Antibody mutations against a DUF2188 domain-containing protein from Telmatospirillum

Target sequence: MPASDWKTITTDDYAADGISTVERAEFGRSTVDIFPCPQNKGKWKYVIDGKVWGWSDDRESAMRDAEVNGWDSEANTLYGRHMRP

Starting antibody Fv, numbered sequentially along each chain: VH: DVQLQESGPSLVKPSQTLSLTCSVTGDSIRRRGWSWIRKFPGNRLEYMGFVALSGNTQYNPSLKSRISITRDTSKNQYYLDLNSVTTEDTATYYCANRQLEYWGQGTLVTVSA VL: DIVLTQSPATLSVTPGNSVSLSCRASQSVSKSLHWYQQKSHESPRLLIKYATESVSGIPSRFSGSGSGTDFTLSINSVETEDFGMYFCQQNDAFPPTFGGGTKLEIK

Modelled complex:
């Protein structure tokens, strides 16, 4: 599988957190957003399919962790299970 | 089904290191993140920290540099080390997955001279 | 840290009646609020995730509502096995934190 493309996205989905832009990628059926955590300076938050999933120490760690958890998401595992012979 | 089981000493002396093991069955610990949580007398729960599936850790700042969470994927186990314990560390300790969906049964650790 | 305040501390109910348990956050946690049950000598059991989402294997009489700072766990027609402690937990910000709990007991 080719590496996912991360794109900078303007969104109001996280306006309550004071976040107007995120980095977004898609992994199969899941959409993942990462952005600096507003409450923990230096940490990054990752959100999978609109749900906060976790935190990482930096941007690159968030991308790596979010990709693995994105592929292991409910959307991907339920679909993959259904499609298996 | 994923199952978790805590093990380790039930009594630890002040200033020593509390060391616990979580044994996981039903899944490989490499595929998930794993947490430690403790419950103090009086029903107060505290999230202690996790090890991510990447091996990276994050710890509750309340524990400062006293905490270490490590894993051994060949044994399908992960570990808690809590240094320099005091009687305030007396609690029931739980292991759980990162999303706190699967919990061990808990093990009471008493810190007493 | 985000403080979760649960009320009431204790709730007495006759089986068959319905109850609501409150959890309030010191700042918005959006929908990142989860509910647990813990009976004596047992580990916590996840009941509701992300404020409103059902969990496989949990009876449908359990439901959740709310967003932001005010959250409710509702139990329709309480059964005798429902008595015990109930905790809310947020994972919007690190560290995750728990409420102080509500004890559900037989009236």
């Amino acid at each position: 599988m080719p590496a996912s493309d991360w794109k900078t996205i303007t969104t109001d989905d996280y306006a309550a957190d004071g976040i107007s832009t995120v980095e977004r990628a898609e992994f199969g059926r899941s959409t993942v957003d990462i952005f600096p955590c507003p409450q923990n300076k230096g940490k990054w938050k990752y959100v999978i399919d609109g749900k906060v999933w976790g935190w990482s120490d930096d941007r690159e760690s968030a991308m790596r962790d979010a990709e693995v958890n994105g592929w292991d998401s409910e959307a991907n595992t339920l679909y993959g299970r259904h499609m298996r012979p | 089904d994923v199952q978790l089981q805590e093990s380790g000493p039930s009594l630890v002396k002040p200033s020593q290191t509390l060391s616990l093991t979580c044994s996981v069955t039903g899944d490989s610990i490499r595929r998930r993140g794993w947490s430690w949580i403790r419950k103090f007398p009086g029903n107060r729960l505290e999230y202690m920290g996790f090890v991510a599936l990447s091996g990276n850790t994050q710890y509750n700042p309340s524990l400062k540099s006293r905490i270490s969470i490590t894993r051994d994927t060949s044994k399908n186990q992960y570990y808690l080390d809590l240094n320099s314990v005091t009687t305030e560390d007396t609690a029931t300790y739980y292991c759980a997955n990162r999303q706190l969906e699967y919990w061990g049964q808990g093990t009471l650790v008493t810190v007493s001279a | 840290d985000i403080v979760l305040t649960q009320s009431p501390a204790t709730l007495s109910v006759t089986p068959g009646n319905s109850v609501s348990l409150s959890c309030r956050a010191s700042q918005s946690v959006s929908k990142s609020l989860h509910w647990y049950q813990q009976k004596s000598h047992e580990s916590p059991r996840l009941l509701i995730k992300y404020a409103t989402e059902s969990v496989s294997g949990i009876p449908s009489r359990f439901s959740g509502s709310g967003s932001g700072t005010d959250f409710t766990l509702s139990i329709n027609s309480v059964e005798t096995e429902d008595f015990g402690m109930y905790f809310c937990q947020q994972n919007d910000a690190f560290p995750p934190t728990f409420g102080g709990g509500t004890k559900l007991e037989i009236k």

All structures and effects on binding here come from computation, with nothing measured experimentally.

1. Problem: What do light Y50M in CDR-L2 and light A93L in CDR-L3 do to the starting design, our first reference? Solution: Predicted affinity is much lower. Light Y50 rests against target K51 and hydrogen bonds to the backbone of target V52, while light A93 touches target Q39. The variant cannot be placed reliably on the target. Losing the tyrosine's ring and hydroxyl or crowding the alanine's site could be responsible.

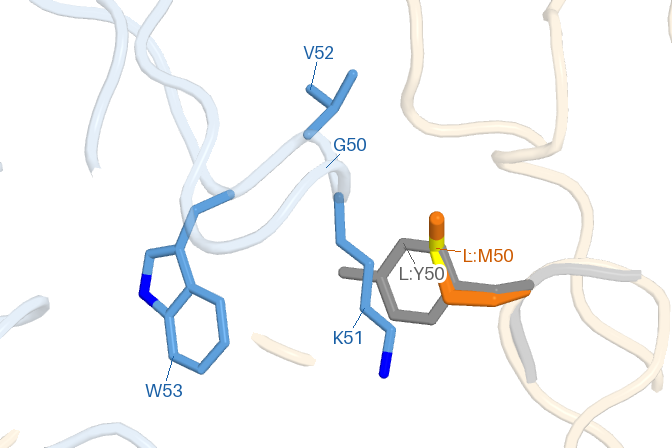
Light Y50M is overlaid on the reference pose near target K51 and V52, with the old side chain gray, the new one orange and target residues blue. Each close-up shows one of several predicted models, with close polar atoms joined by dashes; the text follows the consensus of the predictions, so the two can differ.

2. Problem: How does light D92L in CDR-L3 fare? Solution: It sharply lowers predicted affinity. The aspartate forms a salt bridge and a backbone hydrogen bond with target K45, though it lies near the like-charged target D17. Leucine yields no dependable binding pose, suggesting that a purely hydrophobic side chain is ill suited to these charged neighbors.

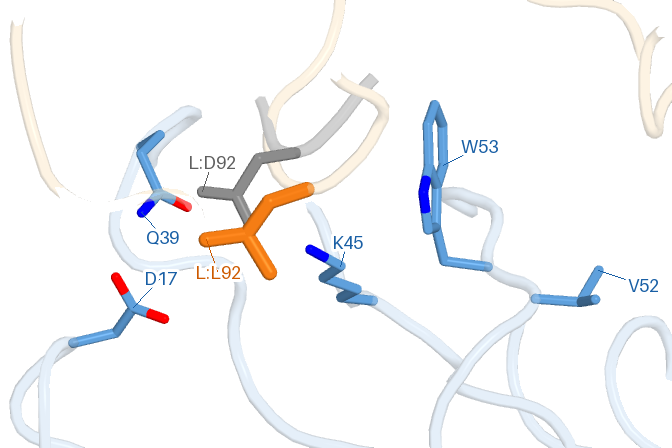
Light D92L is shown with target D17, Q39 and K45.

3. Problem: What follows from heavy R98Q in CDR-H3? Solution: Predicted affinity is higher, and this variant becomes the reference. Glutamine keeps the hydrogen bond to target Y46 and adds one to the backbone of target W53. Heavy S54 and Q58 also gain hydrogen bonds, to target D65 and D57 respectively. The shorter, neutral amide may let the heavy chain settle more closely.

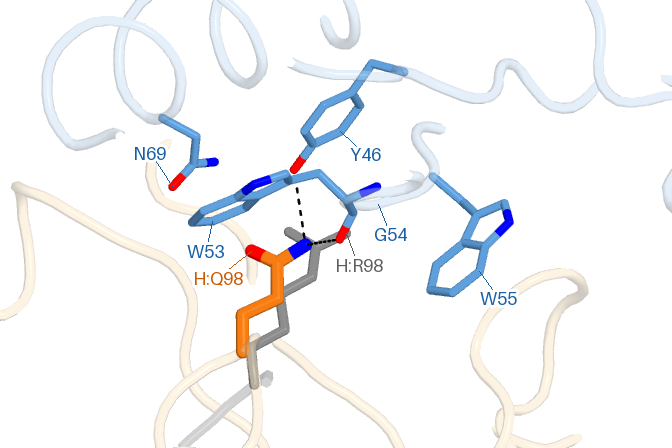
Heavy R98Q is shown with target Y46, W53 and N69.

4. Problem: Does heavy N56H in CDR-H2 change binding? Solution: Predicted affinity is about the same, so the reference stays. The asparagine's hydrogen bond to target S61 gives way to one with the backbone of target W55, plus packing against target S56 and D57. Heavy Q58 loses its bond to target D57, and gains and losses appear to balance.

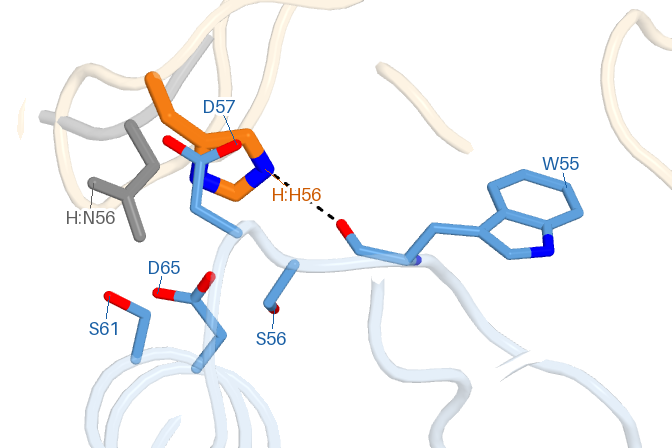
Heavy N56H is shown with target W55, S56, D57 and S61.

5. Problem: What is the effect of light S32I in CDR-L1? Solution: Predicted affinity is far lower. Serine only grazes target V52, and with isoleucine the model finds no convincing complex. Although isoleucine might seem a natural partner for valine, its branched bulk may not fit here.

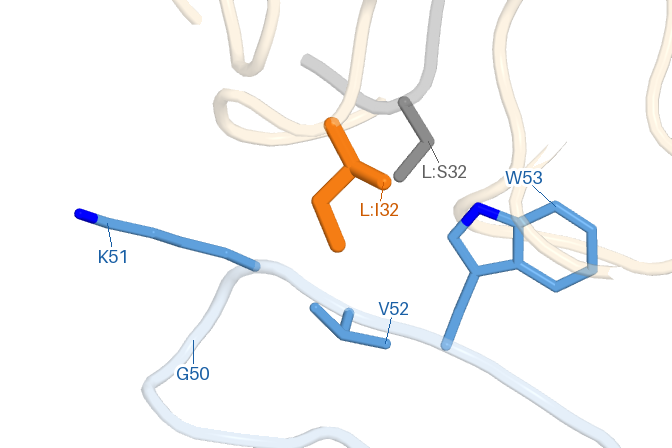
Light S32I is shown with target K51, V52 and W53.

6. Problem: What happens when heavy N56H is paired with light E53R in CDR-L2? Solution: The pair gives much lower predicted affinity. Light E53 forms a salt bridge with target K51, whereas arginine sets a positive charge against that lysine. The histidine now makes only faint contacts. Since heavy N56H alone is neutral, the charge reversal is the likely cause.

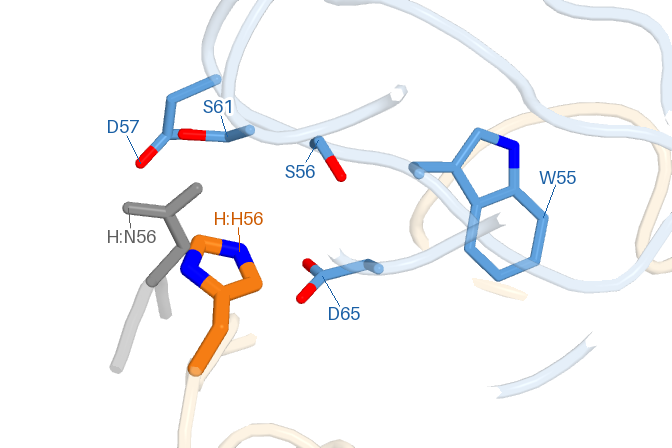
Heavy N56H is shown with target W55, S56, D57 and D65.

7. Problem: How do heavy R32G in CDR-H1 and heavy Q98R compare with the reference? Solution: Predicted affinity is essentially unchanged, and neither mutation is kept. Heavy R32 has no stable target contact, and glycine merely brushes target V68 and N69. Heavy R98 packs against target W53 and keeps the bond to its backbone, but loses the one to target Y46. Given variant 3, the glycine may be offsetting a cost of restoring arginine.

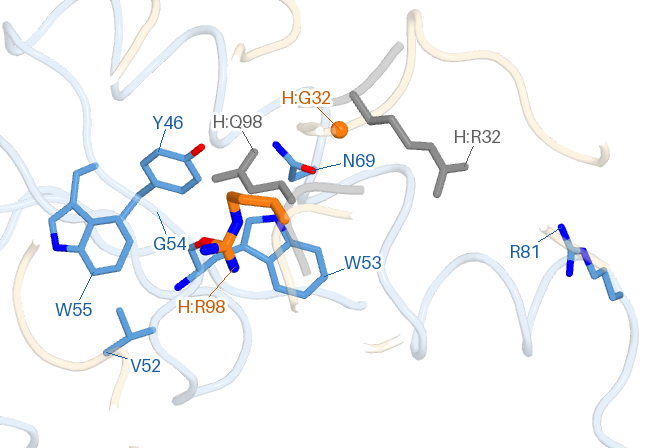
Heavy Q98R and R32G are shown with target Y46, W53 and N69.

8. Problem: What does light S32T do? Solution: Predicted affinity is lower. Threonine packs against target V52 more fully than serine, but heavy Q58 loses its hydrogen bond to target D57. Threonine, like isoleucine, branches next to the backbone and may nudge the antibody out of position.

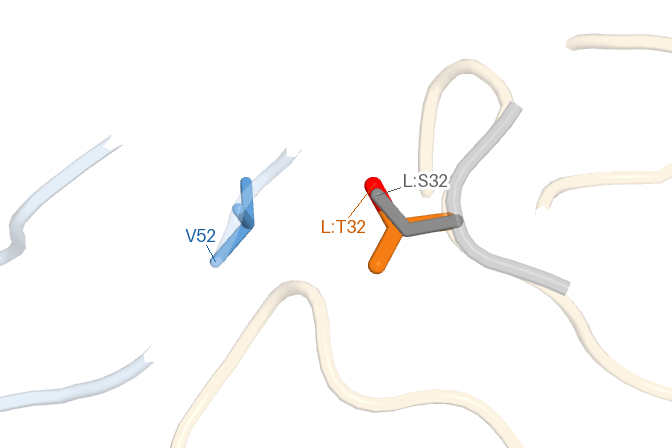
Light S32T is shown with target V52.

9. Problem: And what about light S32N? Solution: Predicted affinity holds about level, and serine stays. Asparagine packs against target V52 and hydrogen bonds to its backbone, while heavy Q58 again loses its bond to target D57. The new polar contact may supply compensation that threonine does not.

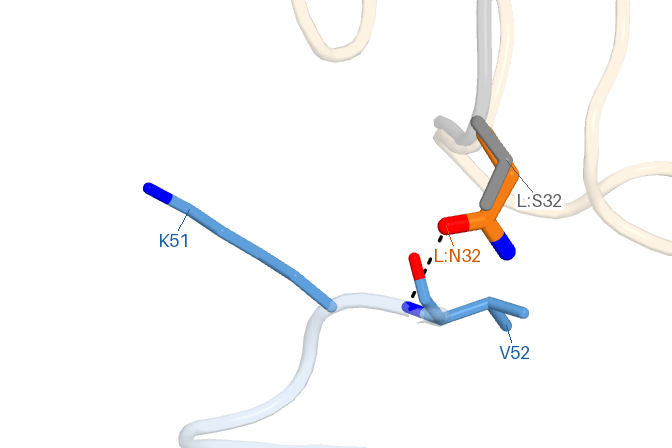
Light S32N is shown with target K51 and V52.

10. Problem: What comes of heavy R31T in CDR-H1 together with light D92Y? Solution: This variant has higher predicted affinity and becomes the reference. Tyrosine gives up the salt bridge to target K45 but keeps the backbone bond, packs against target D17 and V52, and replaces repulsion from target D17 with a hydrogen bond. Threonine removes a positive charge near target R84, and heavy R32 takes over the salt bridge from heavy R31 to target D72. Either mutation could contribute.

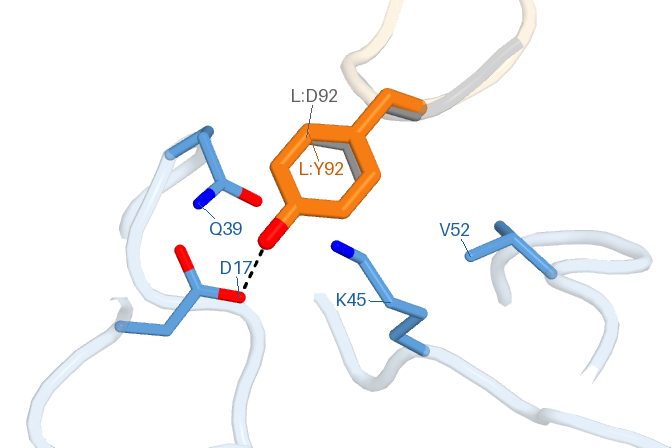
Light D92Y is shown with target D17, K45 and V52.

11. Problem: How do heavy Q58E in CDR-H2 and heavy E101D affect binding? Solution: Together they lower predicted affinity. Heavy Q58 hydrogen bonds to target K43 and D57 and lies against target W55. Glutamate gains a salt bridge with target K43 but brings negative charge close to target D57. Heavy position 101 has no lasting target contact either way, so repulsion is a plausible, though unisolated, cause.

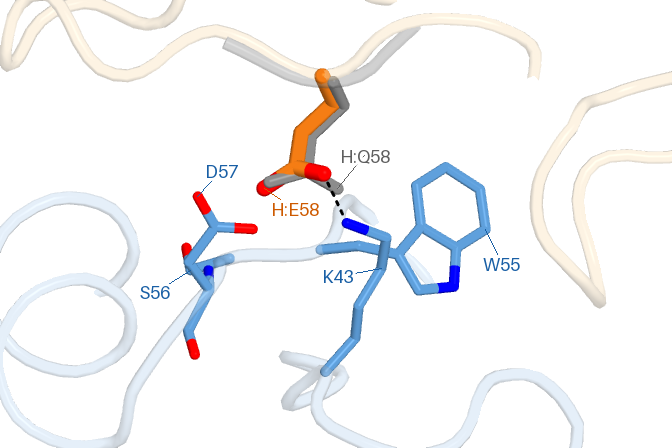
Heavy Q58E is shown with target K43, W55 and D57.

12. Problem: What is the result of heavy S54K in CDR-H2? Solution: Predicted affinity is much lower. Serine nestles against a target helix, touching R64 and hydrogen bonding to D65. No reliable pose emerges with lysine, which is probably too long for the space and may be repelled by target R64.

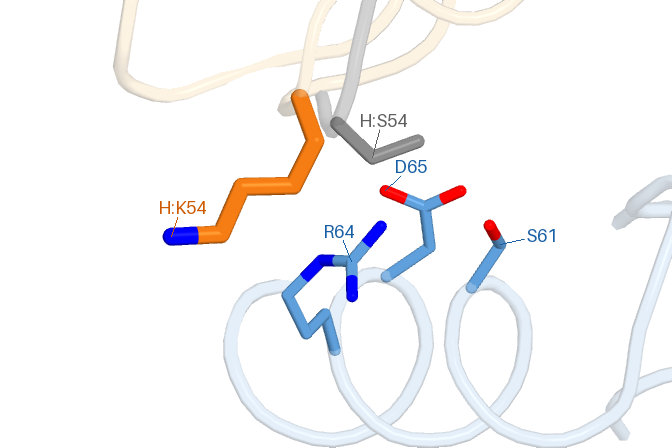
Heavy S54K is overlaid on the reference pose near target S61, R64 and D65.

13. Problem: How does heavy N56F perform? Solution: Predicted affinity comes out lower. Phenylalanine trades the hydrogen bond to target S61 for packing against target K43, W55, S56 and D57. Heavy Q58 meanwhile loses its contacts with target K43, W55 and D57. The ring seems to displace a useful neighbor, a cost that new backbone bonds elsewhere do not repay.

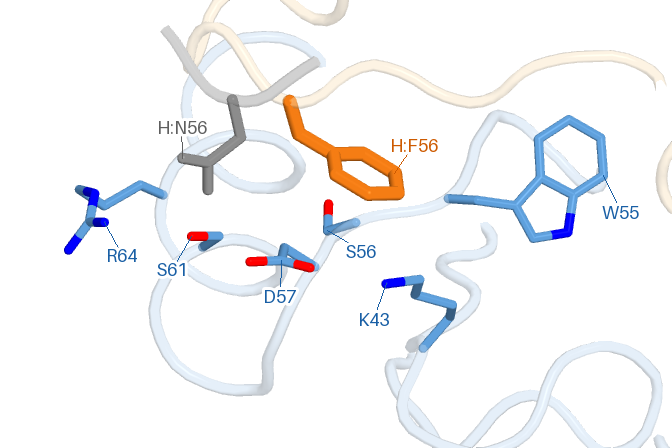
Heavy N56F is shown with target K43, W55, S56 and D57.

14. Problem: What do heavy T31R and heavy R32A do together? Solution: Predicted affinity is higher, making this the new reference. The restored heavy R31 lies near the like-charged target R84, and alanine gives up the salt bridge to target D72, only skimming that helix. These contacts do not explain the gain. Heavy N56 does acquire a hydrogen bond to target D65, although heavy S54 loses its backbone bond there.

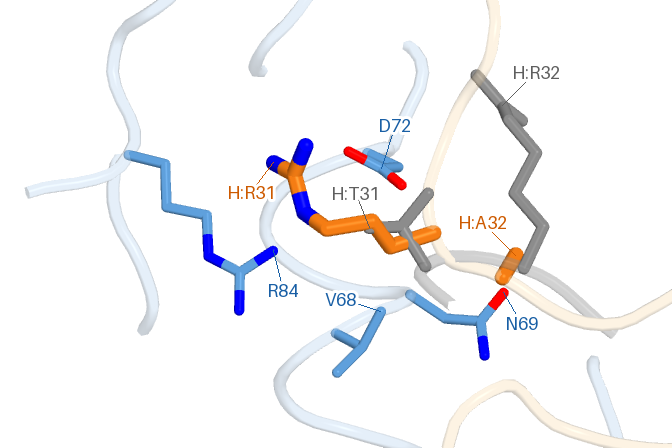
Heavy T31R and R32A are shown with target V68, D72 and R84.

15. Problem: What happens with heavy Q99H in CDR-H3 plus light Y92L? Solution: The combination has far lower predicted affinity. Histidine still packs against target W53 but lacks the glutamine's hydrogen bond to it. Leucine loses the tyrosine's bond to target D17 and its packing against target V52, and light K49 loses a salt bridge to target E74. Variant 2 casts suspicion on leucine, but both mutations may matter.

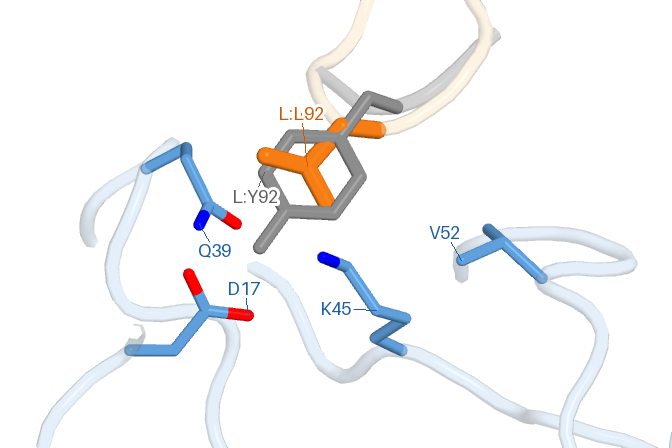
Light Y92L is shown with target D17, Q39, K45 and V52.

16. Problem: How does heavy N56H combine with heavy Q58E? Solution: Predicted affinity is lower. Histidine makes only glancing contacts where asparagine hydrogen bonds to target S56 and D65. Glutamate again pairs with target K43 while sitting near the negative target D57. Both changes could cost something, since heavy N56 now has different partners than in variant 4.

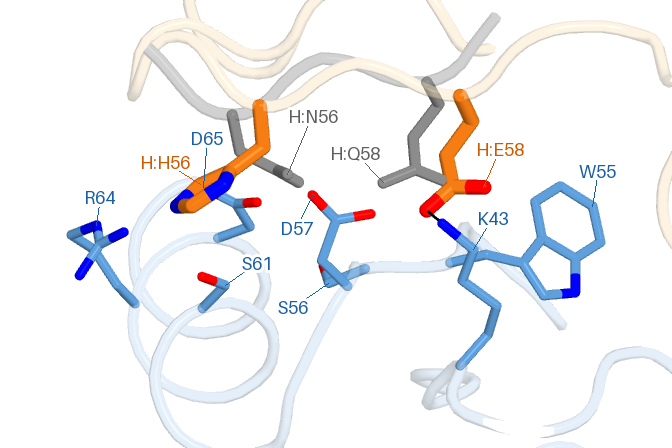
Heavy Q58E and N56H are shown with target K43, S56, D57 and D65.

17. Problem: What is the effect of light N91W and light P96Y, both in CDR-L3? Solution: Predicted affinity is much lower. Light N91 hydrogen bonds to the backbone of target V52, and light P96 rests on target W55. With both aromatic replacements, no trustworthy complex forms in the model. They probably overfill the space along this strand, though their effects cannot be separated.

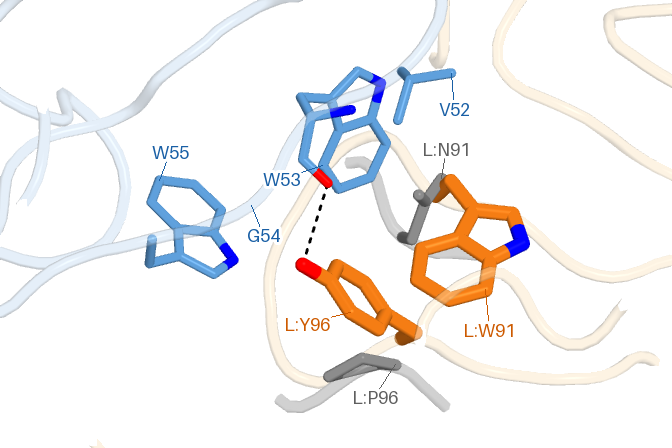
Light N91W and P96Y are shown with target V52, W53 and W55.

18. Problem: What does light S32Y do? Solution: It leaves predicted affinity far lower. Unlike the barely engaged serine, tyrosine packs against target V52 and hydrogen bonds to target D17. However, light Y92 loses its own bond to target D17, and heavy Q99 loses its bond to target W53. The large ring apparently competes with existing contacts.

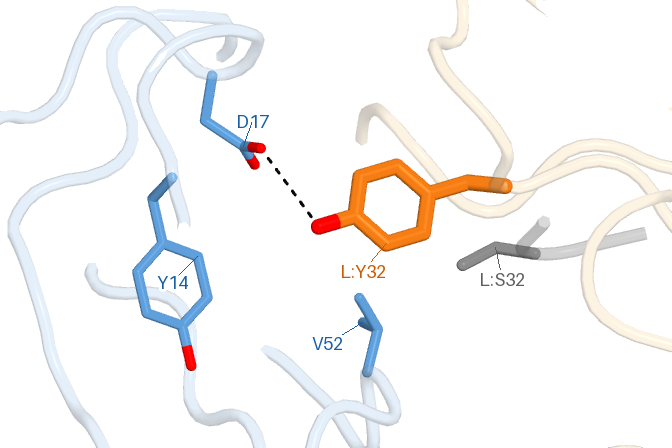
Light S32Y is shown with target Y14, D17 and V52.

The best design overall is variant 14, which differs from the start by heavy R32A, heavy R98Q and light D92Y. Its modelled interface is confident, and its predicted affinity is much higher than the starting design's.

Final sequences: VH: DVQLQESGPSLVKPSQTLSLTCSVTGDSIRRAGWSWIRKFPGNRLEYMGFVALSGNTQYNPSLKSRISITRDTSKNQYYLDLNSVTTEDTATYYCANQQLEYWGQGTLVTVSA VL: DIVLTQSPATLSVTPGNSVSLSCRASQSVSKSLHWYQQKSHESPRLLIKYATESVSGIPSRFSGSGSGTDFTLSINSVETEDFGMYFCQQNYAFPPTFGGGTKLEIK

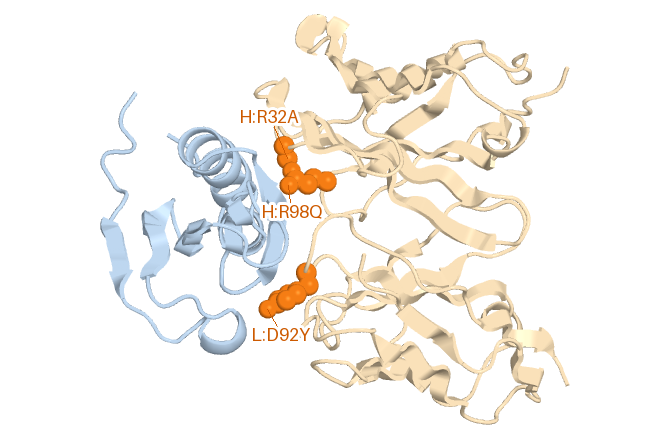
The final complex shows the target in pale blue and the antibody in pale orange, with side chains that differ from the start as orange spheres.

For this target, the predictions favor hydrogen bonding and close packing along the strand from K51 to W55. Light Y50 and N91 bond to the backbone of target V52, heavy Q98 and Q99 engage target W53, and light F94 and P96 cover target W55. Heavy Q98 also reaches target Y46 and N69.

Around that strand, they favor a polar aromatic at light 92 beside target D17, an acid at light 53 opposite target K51, and a neutral amide at heavy 58 between target K43 and D57. Compact polar residues suit heavy 54 and 56 near target D65, and serine or asparagine suits light 32. Alanine serves at heavy 32, while heavy R30 pairs with target D72.

The predictions disfavor leucine at light 92, branched or aromatic residues at light 32, lysine at heavy 54, phenylalanine at heavy 56, and paired aromatics at light 91 and 96. Like charges facing target K51 or D57 also appear costly, and added packing seems to help little when it disturbs a neighbor's hydrogen bonds.